The target is acylphosphatase from Vagococcus acidifermentans.

Target sequence: MPDFPETELIAKRLIFSGNVQGVGFRQQFSLIAKKVGVTGWVRNLPDGRVESLVQGTEEKIAFLISYMQQQKRLFIRDVAEEQRDVSSELSHFSILY

Starting antibody Fv, numbered sequentially along each chain: VH: QVQLVQSGAEVKKPGSSVKVSCKASGGSLLVQKISWVRQAPGQGLEWMGWILLFDDKTNYAQKFQGRVIITADESSNTAYMELNSLKSEDTAVYYCAKTTPIPTRLGGTRYYDIINIWGQGTMVTVSS VL: DIVLTQTPLSLPVSLGDQASISCRSSQSLLDSNGDTDLHWYLQKPGQSPKLLIYKVSNRLSGVPDRFSGSGSGTDFTLKISRVEAEDLGVYFCSQTDEGGRVTFGAGTKLELK

Modelled complex:
Amino acid sequence: MPDFPETELIAKRLIFSGNVQGVGFRQQFSLIAKKVGVTGWVRNLPDGRVESLVQGTEEKIAFLISYMQQQKRLFIRDVAEEQRDVSSELSHFSILY
Amino acid sequence: QVQLVQSGAEVKKPGSSVKVSCKASGGSLLVQKISWVRQAPGQGLEWMGWILLFDDKTNYAQKFQGRVIITADESSNTAYMELNSLKSEDTAVYYCAKTTPIPTRLGGTRYYDIINIWGQGTMVTVSS
Amino acid sequence: DIVLTQTPLSLPVSLGDQASISCRSSQSLLDSNGDTDLHWYLQKPGQSPKLLIYKVSNRLSGVPDRFSGSGSGTDFTLKISRVEAEDLGVYFCSQTDEGGRVTFGAGTKLELK
Repeated sequence: MPDFPETELIAKRLIFSGNVQGVGFRQQFSLIAKKVGVTGWVRNLPDGRVESLVQGTEEKIAFLISYMQQQKRLFIRDVAEEQRDVSSELSHFSILY
Repeated sequence: QVQLVQSGAEVKKPGSSVKVSCKASGGSLLVQKISWVRQAPGQGLEWMGWILLFDDKTNYAQKFQGRVIITADESSNTAYMELNSLKSEDTAVYYCAKTTPIPTRLGGTRYYDIINIWGQGTMVTVSS
Repeated sequence: DIVLTQTPLSLPVSLGDQASISCRSSQSLLDSNGDTDLHWYLQKPGQSPKLLIYKVSNRLSGVPDRFSGSGSGTDFTLKISRVEAEDLGVYFCSQTDEGGRVTFGAGTKLELK
């Protein structure tokens, strides 16, 4: 039974470039995502980038990205975003190793 | 999307306090940085401070430090601004406003927090 | 605190005129990331302010292309190429410093002659 909340769920694939591995990125990203209620996952890529699938309201996803960009310890050069379909299977937020 | 609805007009005596509310709808206050900005009649805009409930941070303009208290309540999705020791020069319309993360390019390389969505304003009149 | 000085404070125009509004800051607004957090708002009579231009020259979605922003360092300009009736009101520049503190210019009233 769909209820139409004031904001709709969306899903995005995110690719973070810069000095983003070995600096606690995934741990902090997961912490913030869980606190704001964003579901999905985050993982390191072999090429040094960080990939995430995030599902939540557009507002919460934008906040998560913006908050991470403000972390001085992380050097995020670029964030690529790609729309994805919402999935009911994304019920938690996980770090994938 | 997010709308900000403020409490009604108030008439106050010098030396008293006022507490204006700002109820958010269409989104969670947890992730919204809420600024308070006032405008005396016929005058410009004056930023008073902001709150980000997510990490319990507040930032106050120097002029209002010690007189203003900005709070927020997640359960009611409402922010508050309390101004103490009111004087006649505090007569103004008080706005709450939300900072919106706006990307610098379409599809977003960086997001910047910019005051974008404003409440309707609350007139506070301070007179004896 | 960073002071923003707007000139003129009142700008009488006829419809169809070009309008130009200046905002000068007391110090450079170039931040450590190479960004400039200088924005322009319009407040129409009886309404709350509305964002028009962010980060010097970027029009918000839905803002007509007759509005343009420019400038760098300490000197910034908002131009309206052909003033229309819906453009009348008070224009404010604002800045956010790296500590998150905000200041506004005193405003420029765009009004009919």

All structures and outcomes described here are computed predictions, and none has been measured in the laboratory.

## Trial 1: Heavy-chain L30N and P101M

In CDR-H1, L30N replaces a leucine that grazes target K35 and V36, while in CDR-H3, P101M replaces a proline resting on target A62. The pair ranks worse than the starting design. M101 still meets A62, but N30 has no lasting contact, the pose shifts, and hydrogen bonds from the binder's backbone to target E59 and Q69 disappear. Either substitution could be responsible.

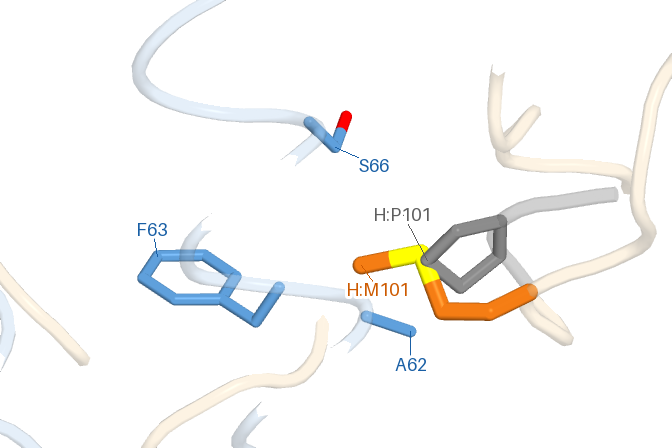
Heavy-chain P101M, with the old side chain gray, the new one orange, and target A62, F63 and S66 blue. Dashes in these pictures mark polar contacts in a single prediction; the discussion ignores those that don't recur across predictions.

## Trial 2: Heavy-chain L52P

L52P puts proline in place of a CDR-H2 leucine that lies against target F63. The predicted effect is negative. Proline gives up that contact and offers nothing in exchange, which probably explains the result, though its ring may also strain the backbone.

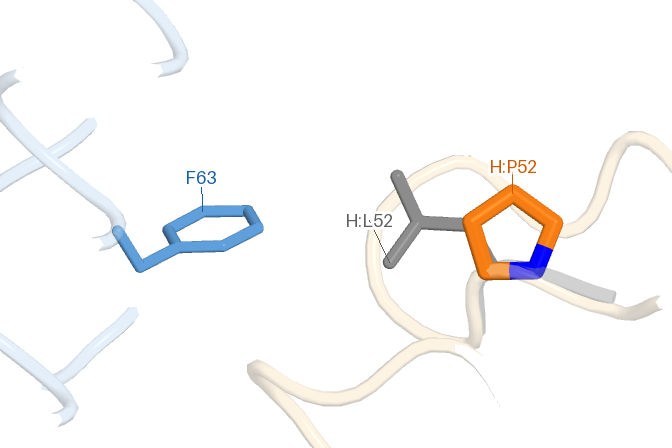
Heavy-chain L52P beside target F63.

## Trial 3: Heavy-chain F54D

F54D replaces a CDR-H2 phenylalanine nestled among the target's helical residues I32, K35, V36, F63 and Y67, its backbone hydrogen-bonded to K35. The variant is predicted to bind far worse, and it cannot be placed reliably on the target. A carboxylate is presumably too costly to bury in this largely nonpolar patch.

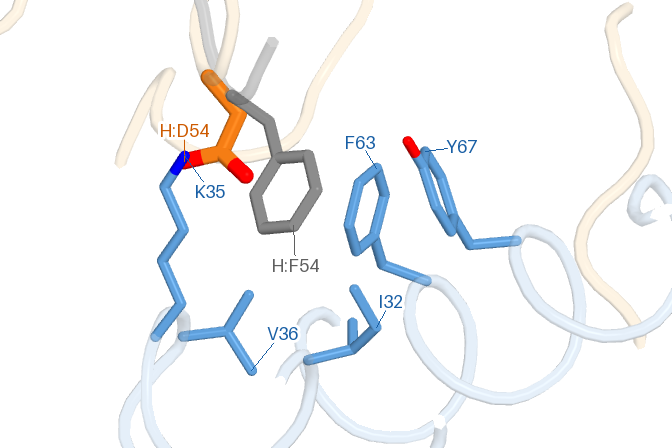
Heavy-chain F54D laid onto the earlier pose, with target I32, K35, V36, F63 and Y67.

## Trial 4: Heavy-chain D55N

Next door, D55N neutralizes an aspartate that hydrogen-bonds to target Y67. The ranking hardly moves, and the starting design stays. Asparagine makes no persistent contact, suggesting that this hydrogen bond contributes little.

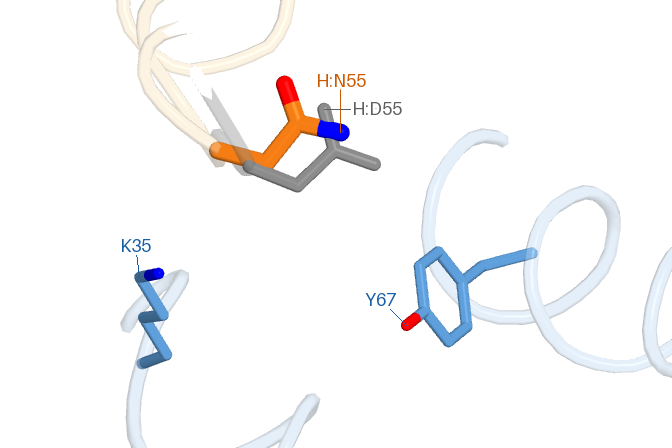
Heavy-chain D55N near target K35 and Y67.

## Trial 5: Heavy-chain L52Q

L52Q exchanges the CDR-H2 leucine on target F63 for a longer, polar side chain. The calculation favors it, and it becomes the current lead. Glutamine lies against target Y67 and hydrogen-bonds to target Q70, while heavy-chain D55 also settles against Y67. Combining packing with a hydrogen bond probably outweighs the loss of the bond between the heavy-chain S28 backbone and target E59.

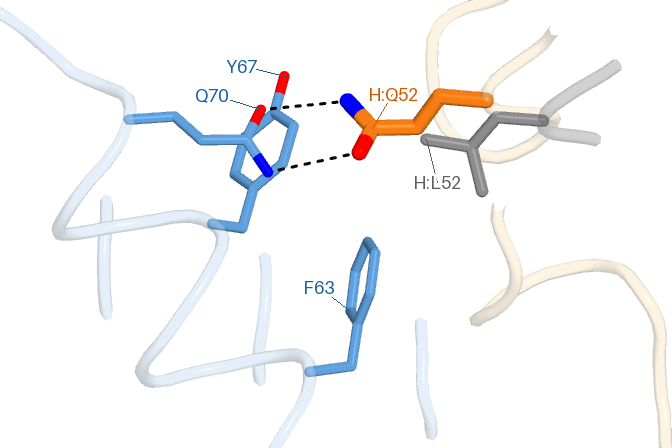
Heavy-chain L52Q with target F63, Y67 and Q70.

## Trial 6: Heavy-chain T109N

T109N alters a CDR-H3 threonine that touches target D78 and uses its backbone to hydrogen-bond with target Q69 and V79. The predicted effect is neutral, and the substitution is not kept. Of those contacts, asparagine retains only the bond to the V79 backbone, so the main chain may matter more here than the side chain.

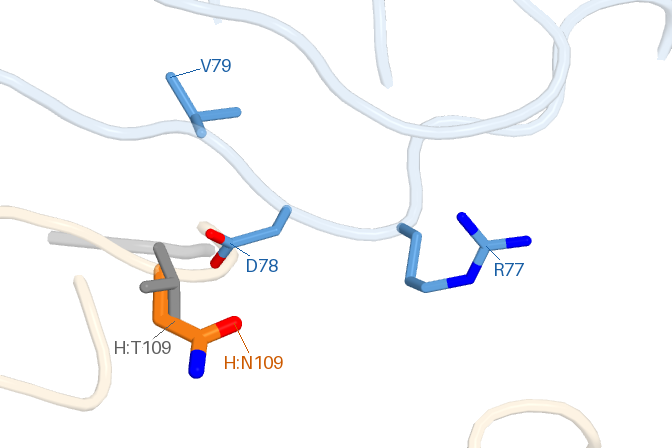
Heavy-chain T109N alongside target R77, D78 and V79.

## Trial 7: Heavy-chain F54S

F54S puts a small hydroxyl side chain where the CDR-H2 ring meets target I32, K35, V36, F63 and Y67. This ranks far worse than the current lead. Serine reaches only F63, and heavy-chain Q52, R110 and Y111 lose contacts too. Since serine is uncharged, the problem it shares with aspartate is probably the loss of nonpolar bulk.

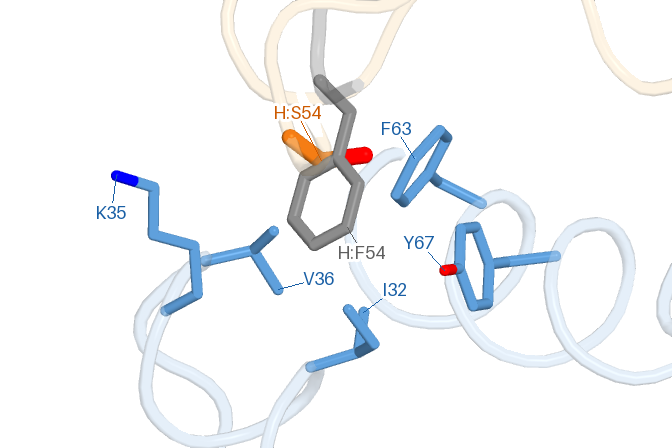
Heavy-chain F54S among target I32, K35, V36, F63 and Y67.

## Trial 8: Heavy-chain Y111L

Y111L removes a CDR-H3 tyrosine that spans target A62, I65, S66 and E81, hydrogen-bonding to E81 and, through its backbone, to target Q69. Predicted binding is about the same, so the current lead stands. Leucine holds no stable contact, the pose moves, and heavy-chain Q52 picks up target F63. The contacts do not explain why losing so much costs so little.

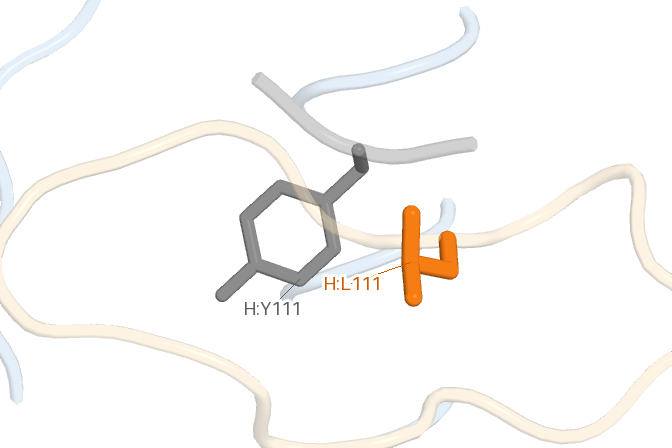
Heavy-chain Y111L, with the old binder laid onto the new pose and no target residue close enough to draw.

## Trial 9: Heavy-chain G27R

G27R adds a long, positive side chain to a CDR-H1 glycine that only brushes target E6. The calculation is indifferent, and glycine stays. Arginine forms a salt bridge with target E59, while heavy-chain Y111 loses target S66. The cost of desolvating and ordering the arginine may cancel what the bridge earns.

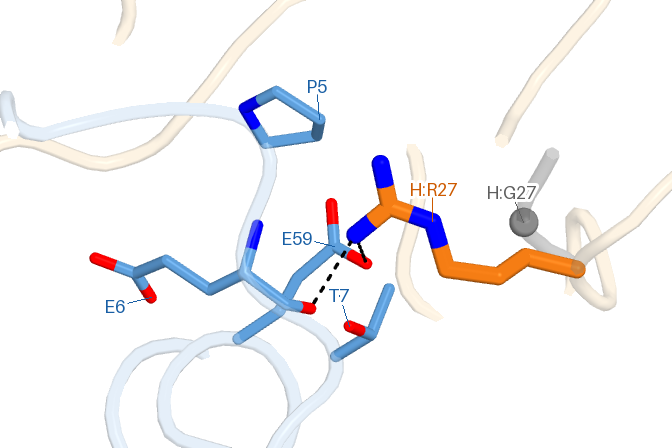
Heavy-chain G27R near target P5, E6, T7 and E59.

## Trial 10: Heavy-chain R110K

R110K keeps the charge of a CDR-H3 arginine that hydrogen-bonds to the backbone of target I76. It ranks level with the current lead and is set aside. Lysine loses that bond and merely skims target Q69. Gains elsewhere may compensate: heavy-chain L30 meets target K35 and V36, and light-chain Y54 hydrogen-bonds to target D3.

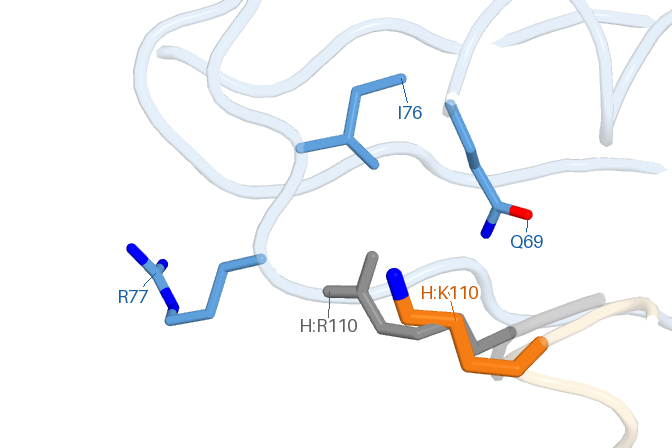
Heavy-chain R110K with target Q69, I76 and R77.

## Trial 11: Heavy-chain Q52L and T99D

Q52L reverts the glutamine that engages target Y67 and Q70, and T99D puts a charge at a CDR-H3 position with no regular target contact. Together they are disfavored. Leucine returns to target F63, the pose shifts, and heavy-chain D55 lets go of Y67, although heavy-chain R110 gains a salt bridge to target E81. The result fits the earlier preference for glutamine, but the aspartate may also contribute.

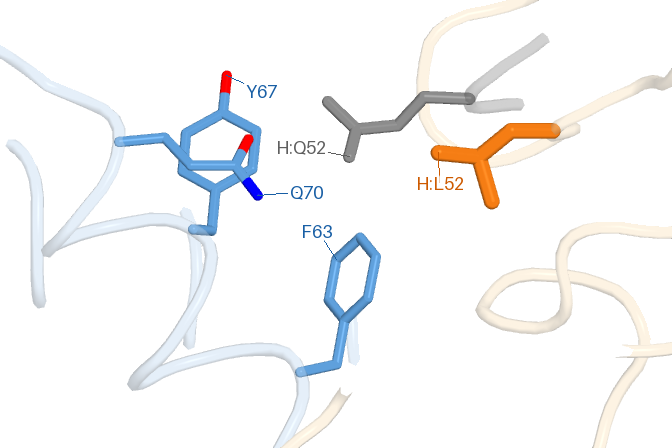
Heavy-chain Q52L with target F63, Y67 and Q70.

## Trial 12: Light-chain N33Y

N33Y places an aromatic ring in CDR-L1, where asparagine has no consistent contact with the target. The variant is predicted to bind better and becomes the current lead, retaining heavy-chain Q52. Tyrosine rests against F75 in a target loop. Covering this hydrophobic side chain likely extends the interface, with no contact sacrificed elsewhere.

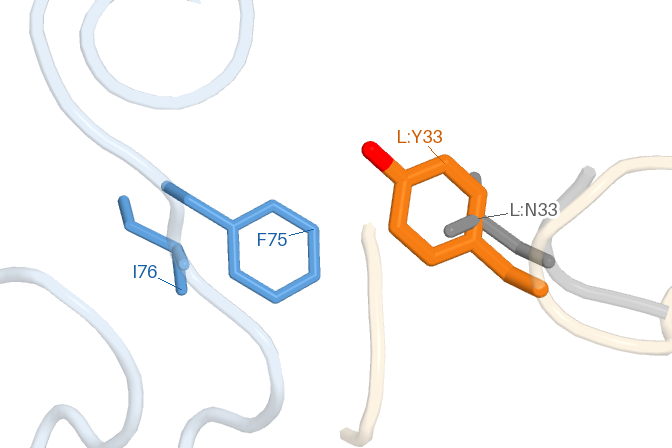
Light-chain N33Y beside target F75 and I76.

## Trial 13: Heavy-chain L30F and Y111W

L30F enlarges a CDR-H1 leucine now grazing target K35 and F63, and Y111W enlarges the CDR-H3 tyrosine across target A62, I65, S66 and E81. The predicted effect is negative. F30 remains marginal, while tryptophan keeps I65 and E81 but loses A62, S66 and the hydrogen bond to E81. Heavy-chain T100 also leaves target F4. The extra bulk may fit poorly, though the two effects cannot be separated.

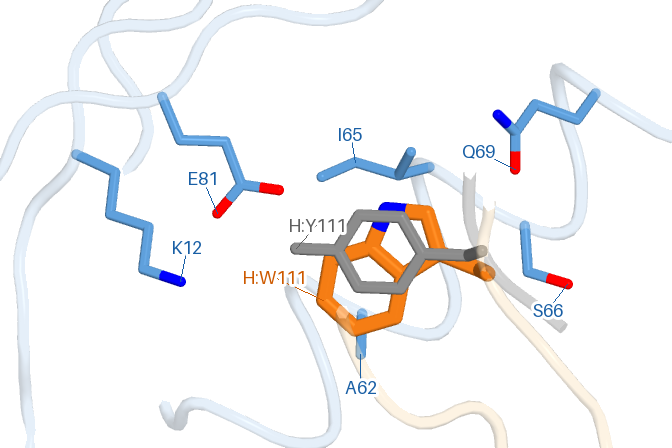
Heavy-chain Y111W with target K12, A62, I65, S66, Q69 and E81.

## Trial 14: Heavy-chain N116W

N116W introduces a large ring at a CDR-H3 position that has no firm contact with the target. The ranking is essentially unchanged, and asparagine is retained. Tryptophan does reach target F4, but this N-terminal segment may be too mobile to reward the contact.

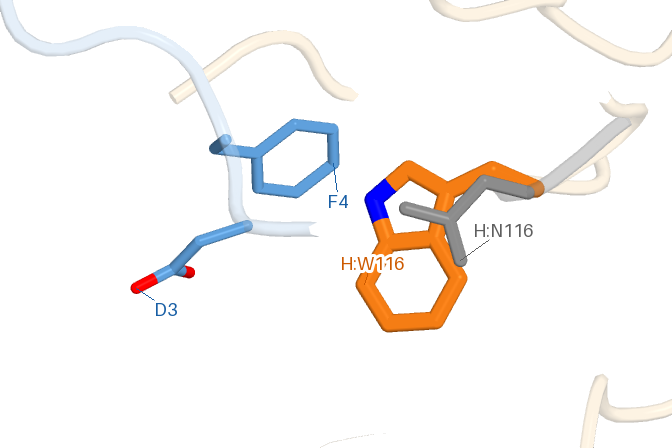
Heavy-chain N116W near target D3 and F4.

## Trial 15: Heavy-chain F54V and G108E

F54V shrinks the CDR-H2 residue seated among target I32, K35, V36, F63 and Y67, while G108E replaces a CDR-H3 glycine just within reach of target V79 and E81. The pair is neither favored nor disfavored, and is not carried forward. Valine keeps the patch except for V36, and its backbone hydrogen-bonds to K35. Glutamate only brushes E81, while hydrogen bonds to target Q69 and Q70 appear elsewhere in CDR-H3. Set against aspartate and serine, valine suggests that hydrophobicity matters more than aromaticity, although G108E could be masking a cost.

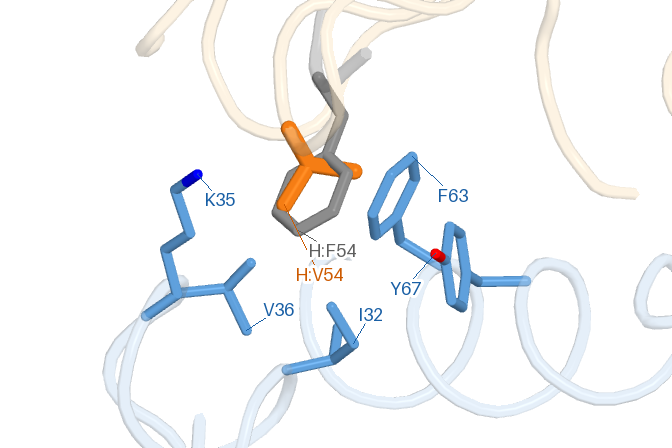
Heavy-chain F54V among target I32, K35, V36, F63 and Y67.

## Trial 16: Heavy-chain K98E and light-chain Y54S

Heavy-chain K98E reverses the charge of a CDR-H3 lysine paired with target E59, and light-chain Y54S trims a framework tyrosine that grazes target P2. Predicted binding holds about steady, leaving the current lead in place. Neither new residue engages the target. As with heavy-chain G27R, a salt bridge to E59 appears to count for little.

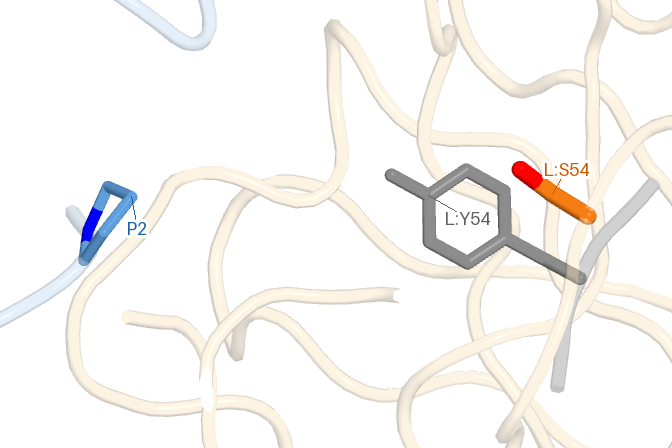
Light-chain Y54S beside target P2.

## Trial 17: Heavy-chain L29I and light-chain Y33F

Heavy-chain L29I reshapes a CDR-H1 residue without sustained target contact, while light-chain Y33F removes the hydroxyl from the ring on target F75. This combination ranks better, and both substitutions are kept. F33 stays on F75, I29 still makes no lasting contact, and the salt bridge from heavy-chain K98 to target E59 is lost. These contacts do not explain the gain, which could come from a more hydrophobic ring, altered packing within CDR-H1, or both.

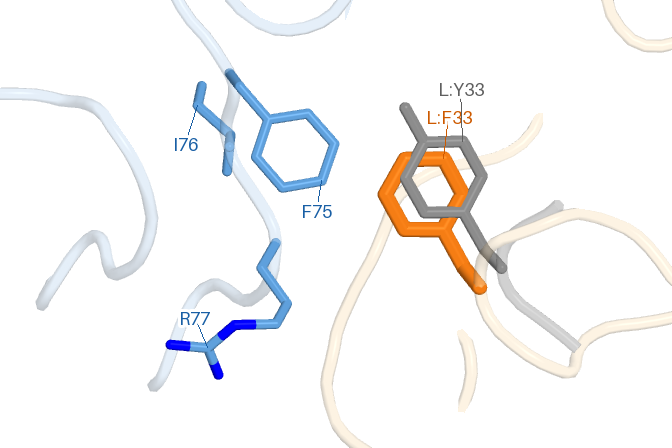
Light-chain Y33F with target F75, I76 and R77.

## What the target wants

The best design overall comes from trial 17 and carries heavy-chain L29I and L52Q with light-chain N33F. It ranks far better than the start, and its interface is modelled with confidence.

Final sequence: VH: QVQLVQSGAEVKKPGSSVKVSCKASGGSILVQKISWVRQAPGQGLEWMGWIQLFDDKTNYAQKFQGRVIITADESSNTAYMELNSLKSEDTAVYYCAKTTPIPTRLGGTRYYDIINIWGQGTMVTVSS VL: DIVLTQTPLSLPVSLGDQASISCRSSQSLLDSFGDTDLHWYLQKPGQSPKLLIYKVSNRLSGVPDRFSGSGSGTDFTLKISRVEAEDLGVYFCSQTDEGGRVTFGAGTKLELK

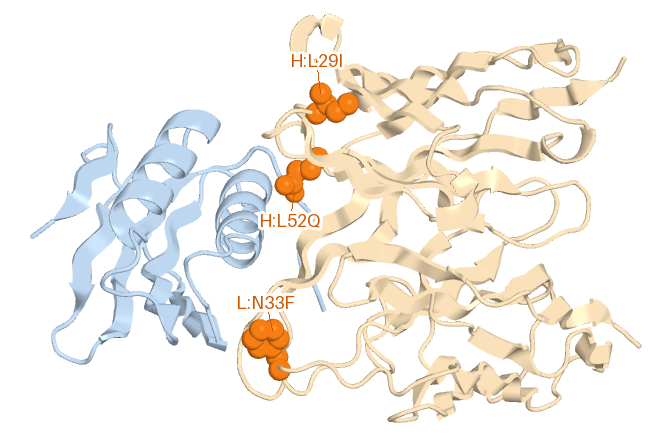
The final complex, with the target pale blue, the binder pale orange, and side chains that differ from the start as orange spheres.

Above all, the predictions favor a hydrophobic side chain at heavy-chain 54, seated among target I32, K35, V36, F63 and Y67. Phenylalanine serves, and valine appears tolerable. Beside it, they prefer glutamine at heavy-chain 52, where it can lie against target F63 and Y67 while hydrogen-bonding to Q70. They also favor an aromatic ring at light-chain 33 to cover target F75.

CDR-H3 spans the target's helix and neighboring strand, yet heavy-chain 109, 110 and 111 each accept a substitution with little predicted change. Salt bridges to target E59 and added packing on target F4 bring no evident advantage.

The clearest things to avoid are small polar or acidic residues at heavy-chain 54 and proline at heavy-chain 52. The heavy-chain pairs L30N with P101M and L30F with Y111W are also disfavored, although which member of each pair carries the cost remains unresolved.